Researcher: The binder covers several strands and adjoining loops of small ribosomal subunit protein uS10c, a surface where hydrophobic side chains lie among lysines and arginines.

The target sequence: MKIRLQIKAYDYRLMNQVCDKICSIVTLTNANLKGPVPLPTRRKIYCVLRSPHVNKDAREHFEIKTYKRLIDIQNSSLQTIDSLKQLNLPAGIDLCVNFI

The starting minibinder: DDSDYELFREIKREWREVVRDVIADIRERRRRARGEEEREELKEAVRELVRELKSELKEAFRTIAKYVDDPELLREMREFKREMFRALDEA

In silico complex, binder last:
């Protein structure tokens, strides 16, 4: 059974922590892992409006990055699936699971 | 193997989508820019964004290469990387 995970997060360190947990689960349940493959980071930029009083500190660009990773799991068992379902995801993680 | 080709197909789809969206956004911002200051700020932002995307693409392919042993698939991966770099350079 093949499973494809797509993980989105706003925090790079949090993304790495979740990916490490998933890799551990896959290894412990004797499934095969391909990934985590970094998918392109989406960026949403918020520009601070320039005031007529030109203070250089008021000229900032705020960027929100959405990191995305793809993990394929091959030879997954029911134990692998159950462990992934029970995985506690911290706030700020979006996990999408597809069976392929 | 077929699963590696399917994985690469999905990676290509994601990259094509993001690069297309980035290029469209850059073109729209160029149309909206007023004055030399805004155009110069945009040029700098575009250079940084392109640099970052190219670095991400290199890392993605470095990661995939660990799993791929098929010479034809590796050739397709290198060709796709060049395609994306060229598209970003034209942005």
């Amino acid at each position: 059974m093949k499973i494809r995970l797509q993980i989105k997060a706003y925090d790079y360190r949090l993304m790495n922590q979740v990916c490490d947990k998933i890799c551990s689960i896959v290894t412990l349940t004797n499934a095969n892992l391909k990934g985590p493959v970094p998918l392109p980071t989406r960026r949403k930029i918020y520009c601070v409006l320039r005031s007529p009083h030109v203070n250089k500190d008021a000229r900032e660009h705020f960027e929100i990055k959405t990191y995305k990773r793809l993990i394929d799991i091959q030879n997954s068992s029911l134990q692998t699936i159950d462990s992934l379902k029970q995985l506690n995801l911290p706030a700020g993680i979006d996990l999408c699971v597809n069976f392929i | 193997d077929d699963s590696d080709y399917e994985l690469f197909r999905e990676i290509k789809r994601e990259w094509r989508e993001v690069v297309r969206d980035v290029i469209a956004d850059i073109r729209e911002r160029r149309r909206r820019a007023r004055g030399e200051e805004e155009r110069e700020e945009l040029k700098e932002a575009v250079r940084e964004l392109v640099r970052e995307l190219k670095s991400e693409l290199k890392e993605a392919f470095r990661t995939i290469a660990k799993y791929v042993d098929d010479p034809e698939l590796l050739r397709e991966m290198r060709e796709f990387k060049r395609e994306m770099f060229r598209a970003l350079d034209e942005a």

How do they meet?

Modeller: Binder helix 1 rests on target V37, L39, P40 and L70, and pairs acidic residues with target K34, R42 and K68. Helix 2 follows the target from K34 to R43. All structures and binding effects here are computed predictions, not experimental measurements.

Researcher: True or false: L7F, A60S and T63V would cost the binder some predicted binding.

Modeller: False; it is predicted to gain binding. On helix 1, L7 touches only target L70, whereas the larger F7 also reaches target K34, V37 and D72. On helix 2, S60 adds a hydrogen bond to the target's P38 backbone, and V63 keeps threonine's contacts. The ring and the hydroxyl may both help. This becomes the parent sequence, the base for further substitutions.

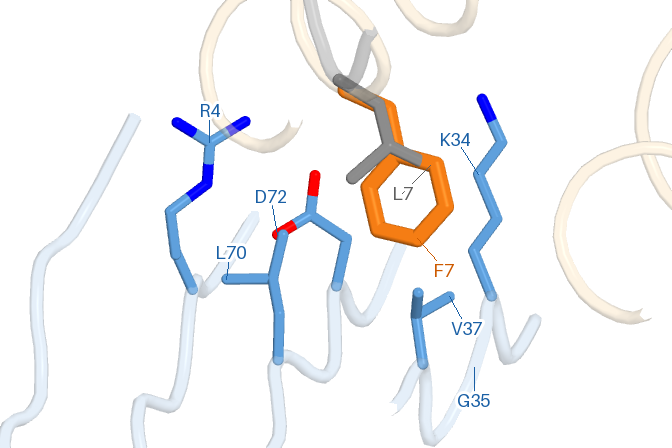
L7F, with the old side chain gray and the new one orange, beside target K34, V37, L70 and D72 in blue. These views use one predicted model apiece and draw its polar contacts as dashes; the text counts only contacts that most of the models share.

Researcher: What is the impact of E17V, E38D and L49M?

Modeller: Predicted binding strength decreases, so the parent sequence stays. V17 gives up a salt bridge to target R42. D38 gains one to target R59 and M49 reaches target I45, apparently without compensating.

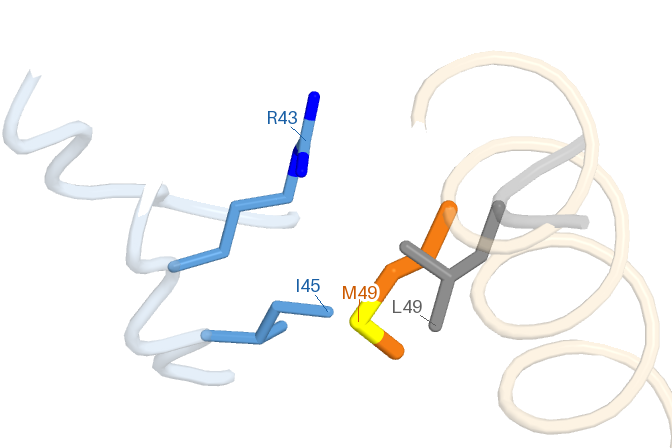
L49M beside target R43 and I45.

Researcher: Would E14M, E38M and E56Q impair recognition of the target?

Modeller: Yes, modelled recognition is severely impaired. M14 and Q56 lose salt bridges to target K68 and R43 respectively, while position 38 makes no lasting contact either way. Removing acids that face this basic surface is the likely cost.

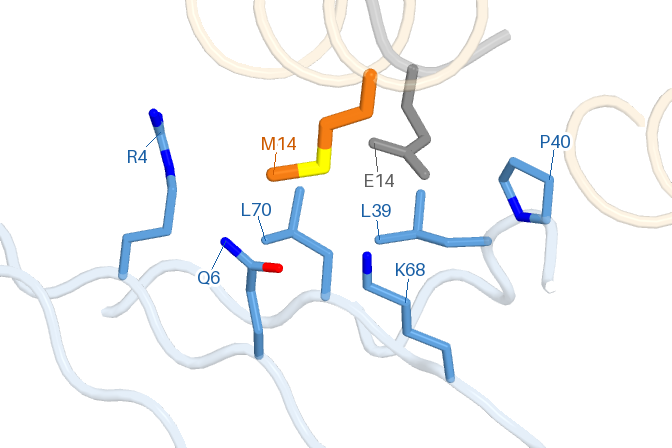
E14M among target Q6, L39, K68 and L70.

Researcher: True or false: E6S, W15F and S60A would cost predicted binding.

Modeller: True, the prediction is a loss. S6 hydrogen-bonds to target R4, and F15 rests on target P40 as tryptophan does. Alanine at 60 has no hydroxyl to offer the target's P38 backbone, which may account for the decline.

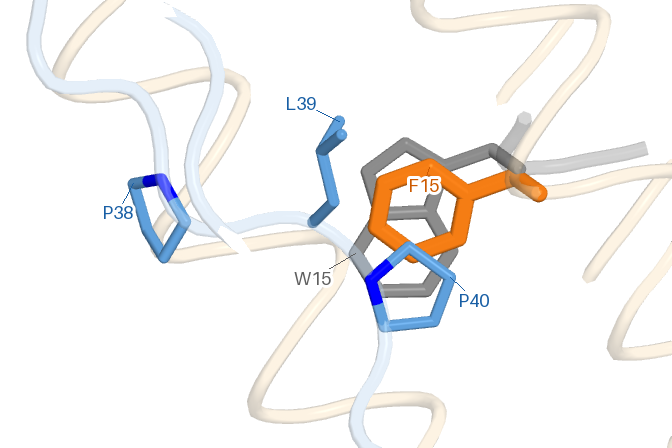
W15F near target P38, L39 and P40.

Researcher: How do W15F, S60L and Y67D affect the binder?

Modeller: Computed binding strength falls. F15 still meets target P40, but L60 trades a hydrogen bond for nonpolar contact. D67 loses tyrosine's hold on target K34 and G35, including another bond to the backbone.

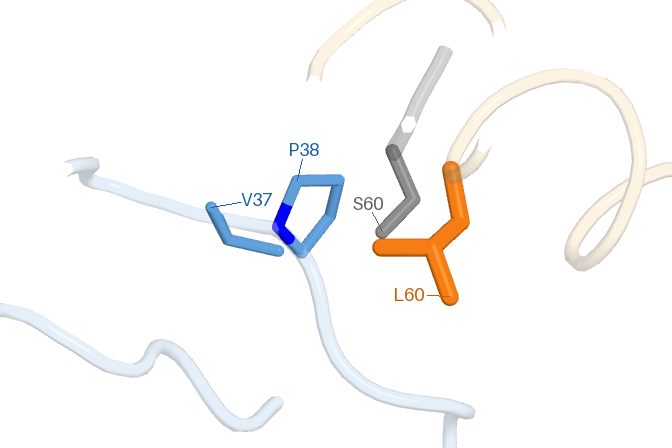
S60L beside target V37 and P38.

Researcher: D1S, E52Q and I64F would impair recognition. True?

Modeller: Not true; predicted recognition improves. On helix 2, Q52 replaces a salt bridge to target R43 with a hydrogen bond, and removes a negative charge near target E63. That relief plausibly helps, since position 1 makes no lasting contact and F64 only grazes target V37, which isoleucine packs against. All three enter the parent sequence.

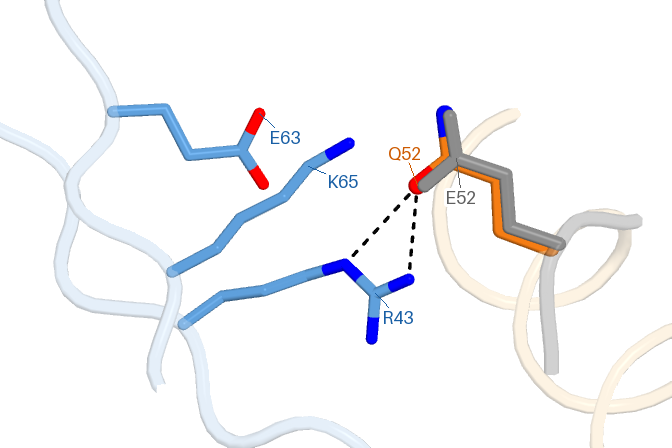
E52Q with target R43, E63 and K65.

Researcher: True or false: I11L, E41Y and E56Q would weaken predicted binding.

Modeller: True, the expected loss is large. L11 keeps isoleucine's partners and Y41 reaches target P52, but Q56 loses the hydrogen bonds to target T41 and the salt bridge to target R43. The binder also shifts position.

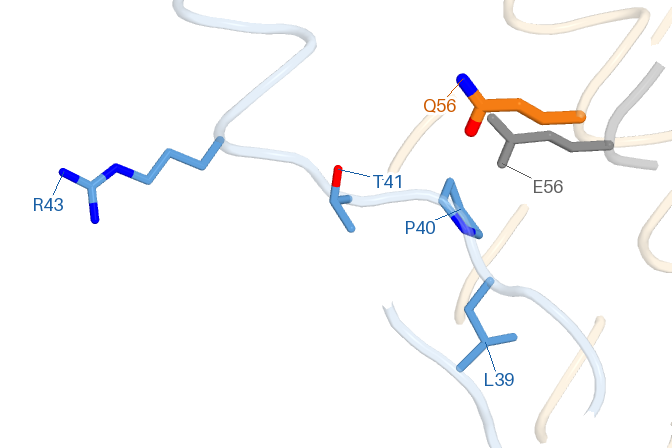
E56Q near target P40, T41 and R43.

Researcher: Identify the impact of E10A, V18L and E37N.

Modeller: Predicted binding strength is about the same, and the parent sequence stays. A10 loses a salt bridge to target R4, L18 keeps contact with target P40 and R42, and N37 removes a like charge near target D57. Losses and gains may cancel.

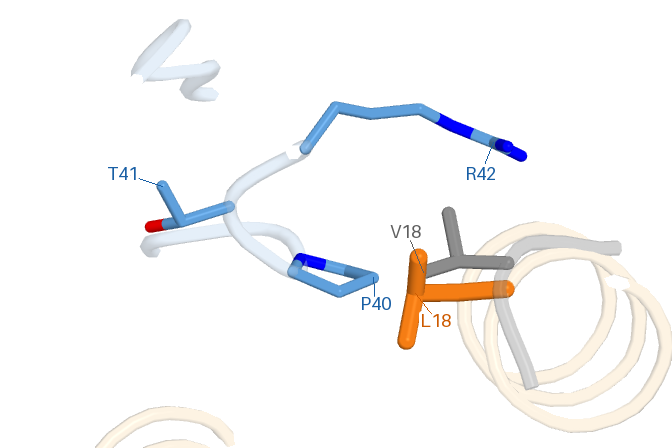
V18L beside target P40, T41 and R42.

Researcher: Would I11A, E14Q and Y67W impair recognition?

Modeller: Yes, greatly, by prediction. The small A11 loses target V37 and only brushes target L39, while Q14 reduces the salt bridge with target K68 to a hydrogen bond. W67 reaches target V37, seemingly too little to offset this.

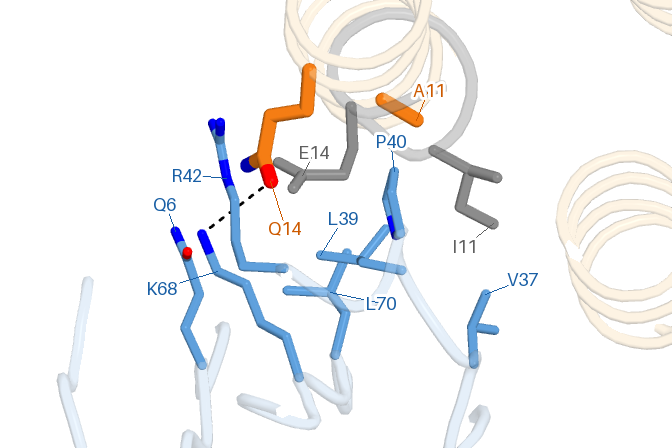
E14Q and I11A with target V37, L39 and K68.

Researcher: True or false: E10T, W15F and Q52E would cost predicted binding.

Modeller: True, modelled binding drops. T10 loses target R4, and F15 keeps target P40. E52 regains its salt bridge to target R43 without rescuing the design, consistent with a preference for glutamine there.

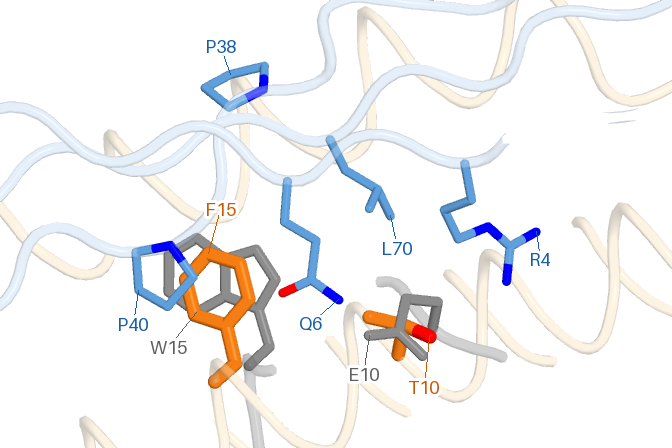
E10T and W15F with target R4, P40 and L70.

Researcher: What do E10I, R29I and S60W do?

Modeller: Expected binding strength decreases. I10 keeps its packing but cannot pair with the charge on target R4, and bulky W60 loses serine's bond to the target backbone. These losses appear to outweigh I29's new packing against target I45 and L49.

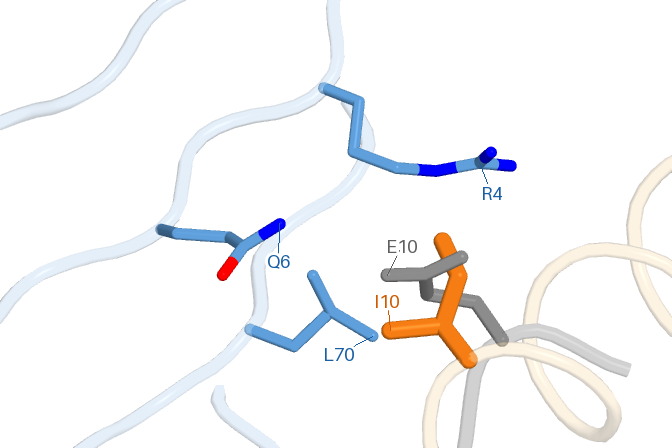
E10I beside target R4, Q6 and L70.

Researcher: E10D, I11W and E14V would impair recognition. True?

Modeller: True, computed recognition suffers badly. D10 preserves the salt bridge to target R4, but V14 cannot form one with target K68. W11 loses target V37, perhaps because its ring fits poorly in isoleucine's place.

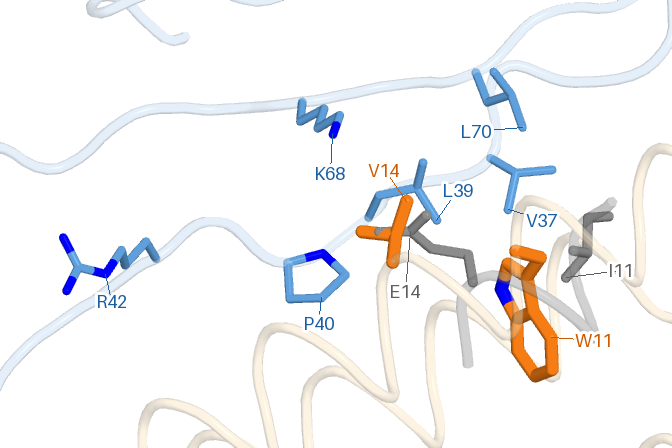
E14V and I11W among target V37, L39, P40 and K68.

Researcher: True or false: E10F, I11L and E14P would reduce predicted binding.

Modeller: True, the predicted loss is steep. F10 and P14 give up salt bridges to target R4 and K68, L11 loses target L39, and the binder moves. Proline may also distort helix 1.

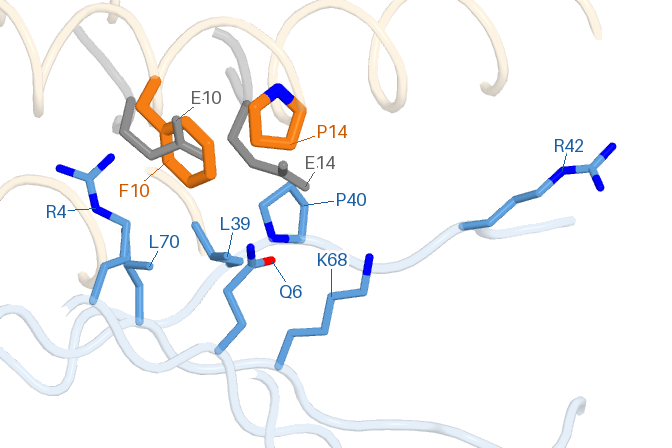
E10F and E14P with target R4, P40, K68 and L70.

Researcher: What is the impact of L49W, L53D and E56H?

Modeller: Modelled binding strength falls sharply. W49 reaches target I45 and D53 pairs with target R43, but H56 merely skims target T41. A nearby acid apparently cannot replace E56's network of bonds, and exchanging leucine for aspartate may destabilize helix 2.

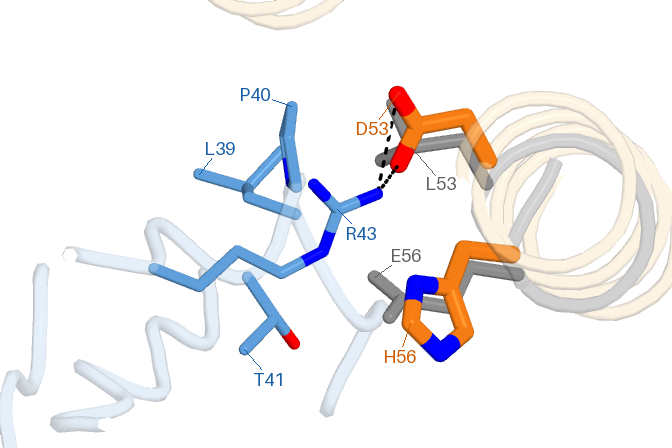
E56H and L53D near target T41 and R43.

Researcher: Would R29F, E37Y and Q52W impair recognition?

Modeller: Yes, predicted recognition is much poorer. F29 lightly touches target L49 and P52, and Y37 rests on the latter, but W52 loses the hydrogen bond to target R43. The binder shifts, and its L49 and E56 also lose their interactions with that arginine.

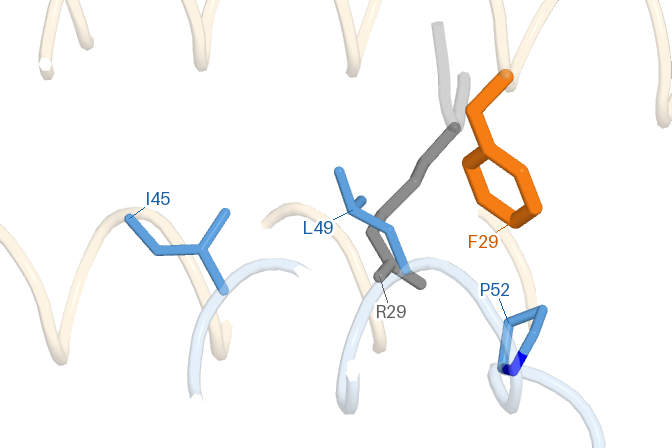
R29F near target I45, L49 and P52.

Researcher: True or false: E14D, F64Y and Y67K would cost predicted binding.

Modeller: True, computed binding weakens. D14 pairs with target R42 as well as K68, and Y64 settles against target V37. K67 keeps the bond to the target's G35 backbone but loses the ring's packing, a possible cause.

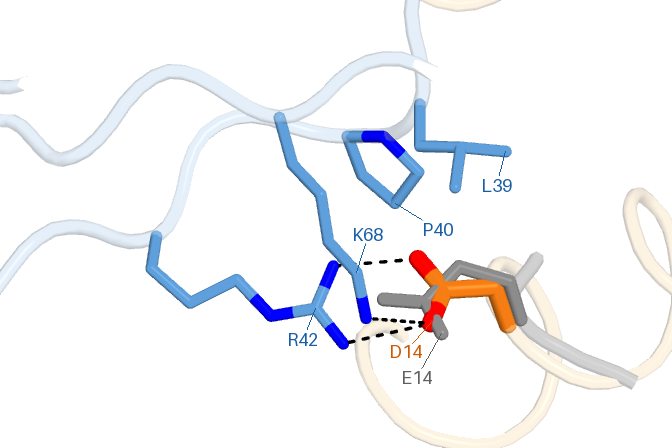
E14D with target L39, R42 and K68.

Researcher: Which design is best overall?

Modeller: The one carrying D1S, L7F, E52Q, A60S, T63V and I64F. It is predicted to bind far better than the start, with a confidently modelled interface.

Its sequence: SDSDYEFFREIKREWREVVRDVIADIRERRRRARGEEEREELKEAVRELVRQLKSELKESFRVFAKYVDDPELLREMREFKREMFRALDEA

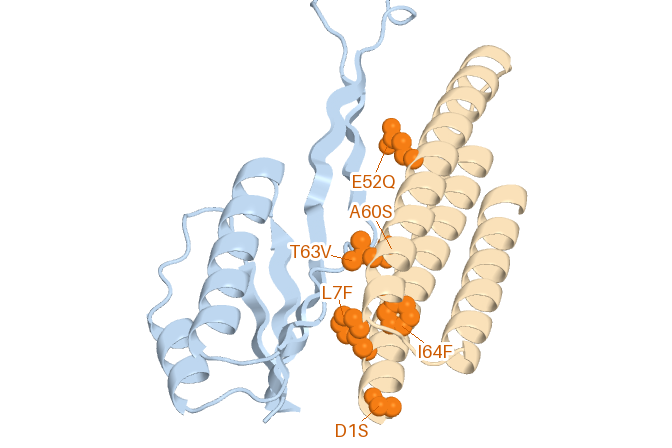
The final complex, with the target pale blue, the binder pale orange and side chains that differ from the start as orange spheres.

Researcher: What does this target want from a binder?

Modeller: Substitutions come in groups, so individual roles are inferred. On helix 1, the predictions favor aromatic F7 and medium-sized I11 over the target's V37, L39 and L70 patch, with acids at 14, 17 and 21 facing target K68 and R42. The acid at binder position 10 seems more dispensable.

On helix 2, they favor glutamate at 56 for target T41 and R43, neutral polar Q52, small S60 bonding to the target backbone, and aromatic Y67 against target K34 and G35. They disfavor bulky side chains at 52 or 60 and, most consistently, removing the acid at 14 or 56, even when new contacts appear elsewhere.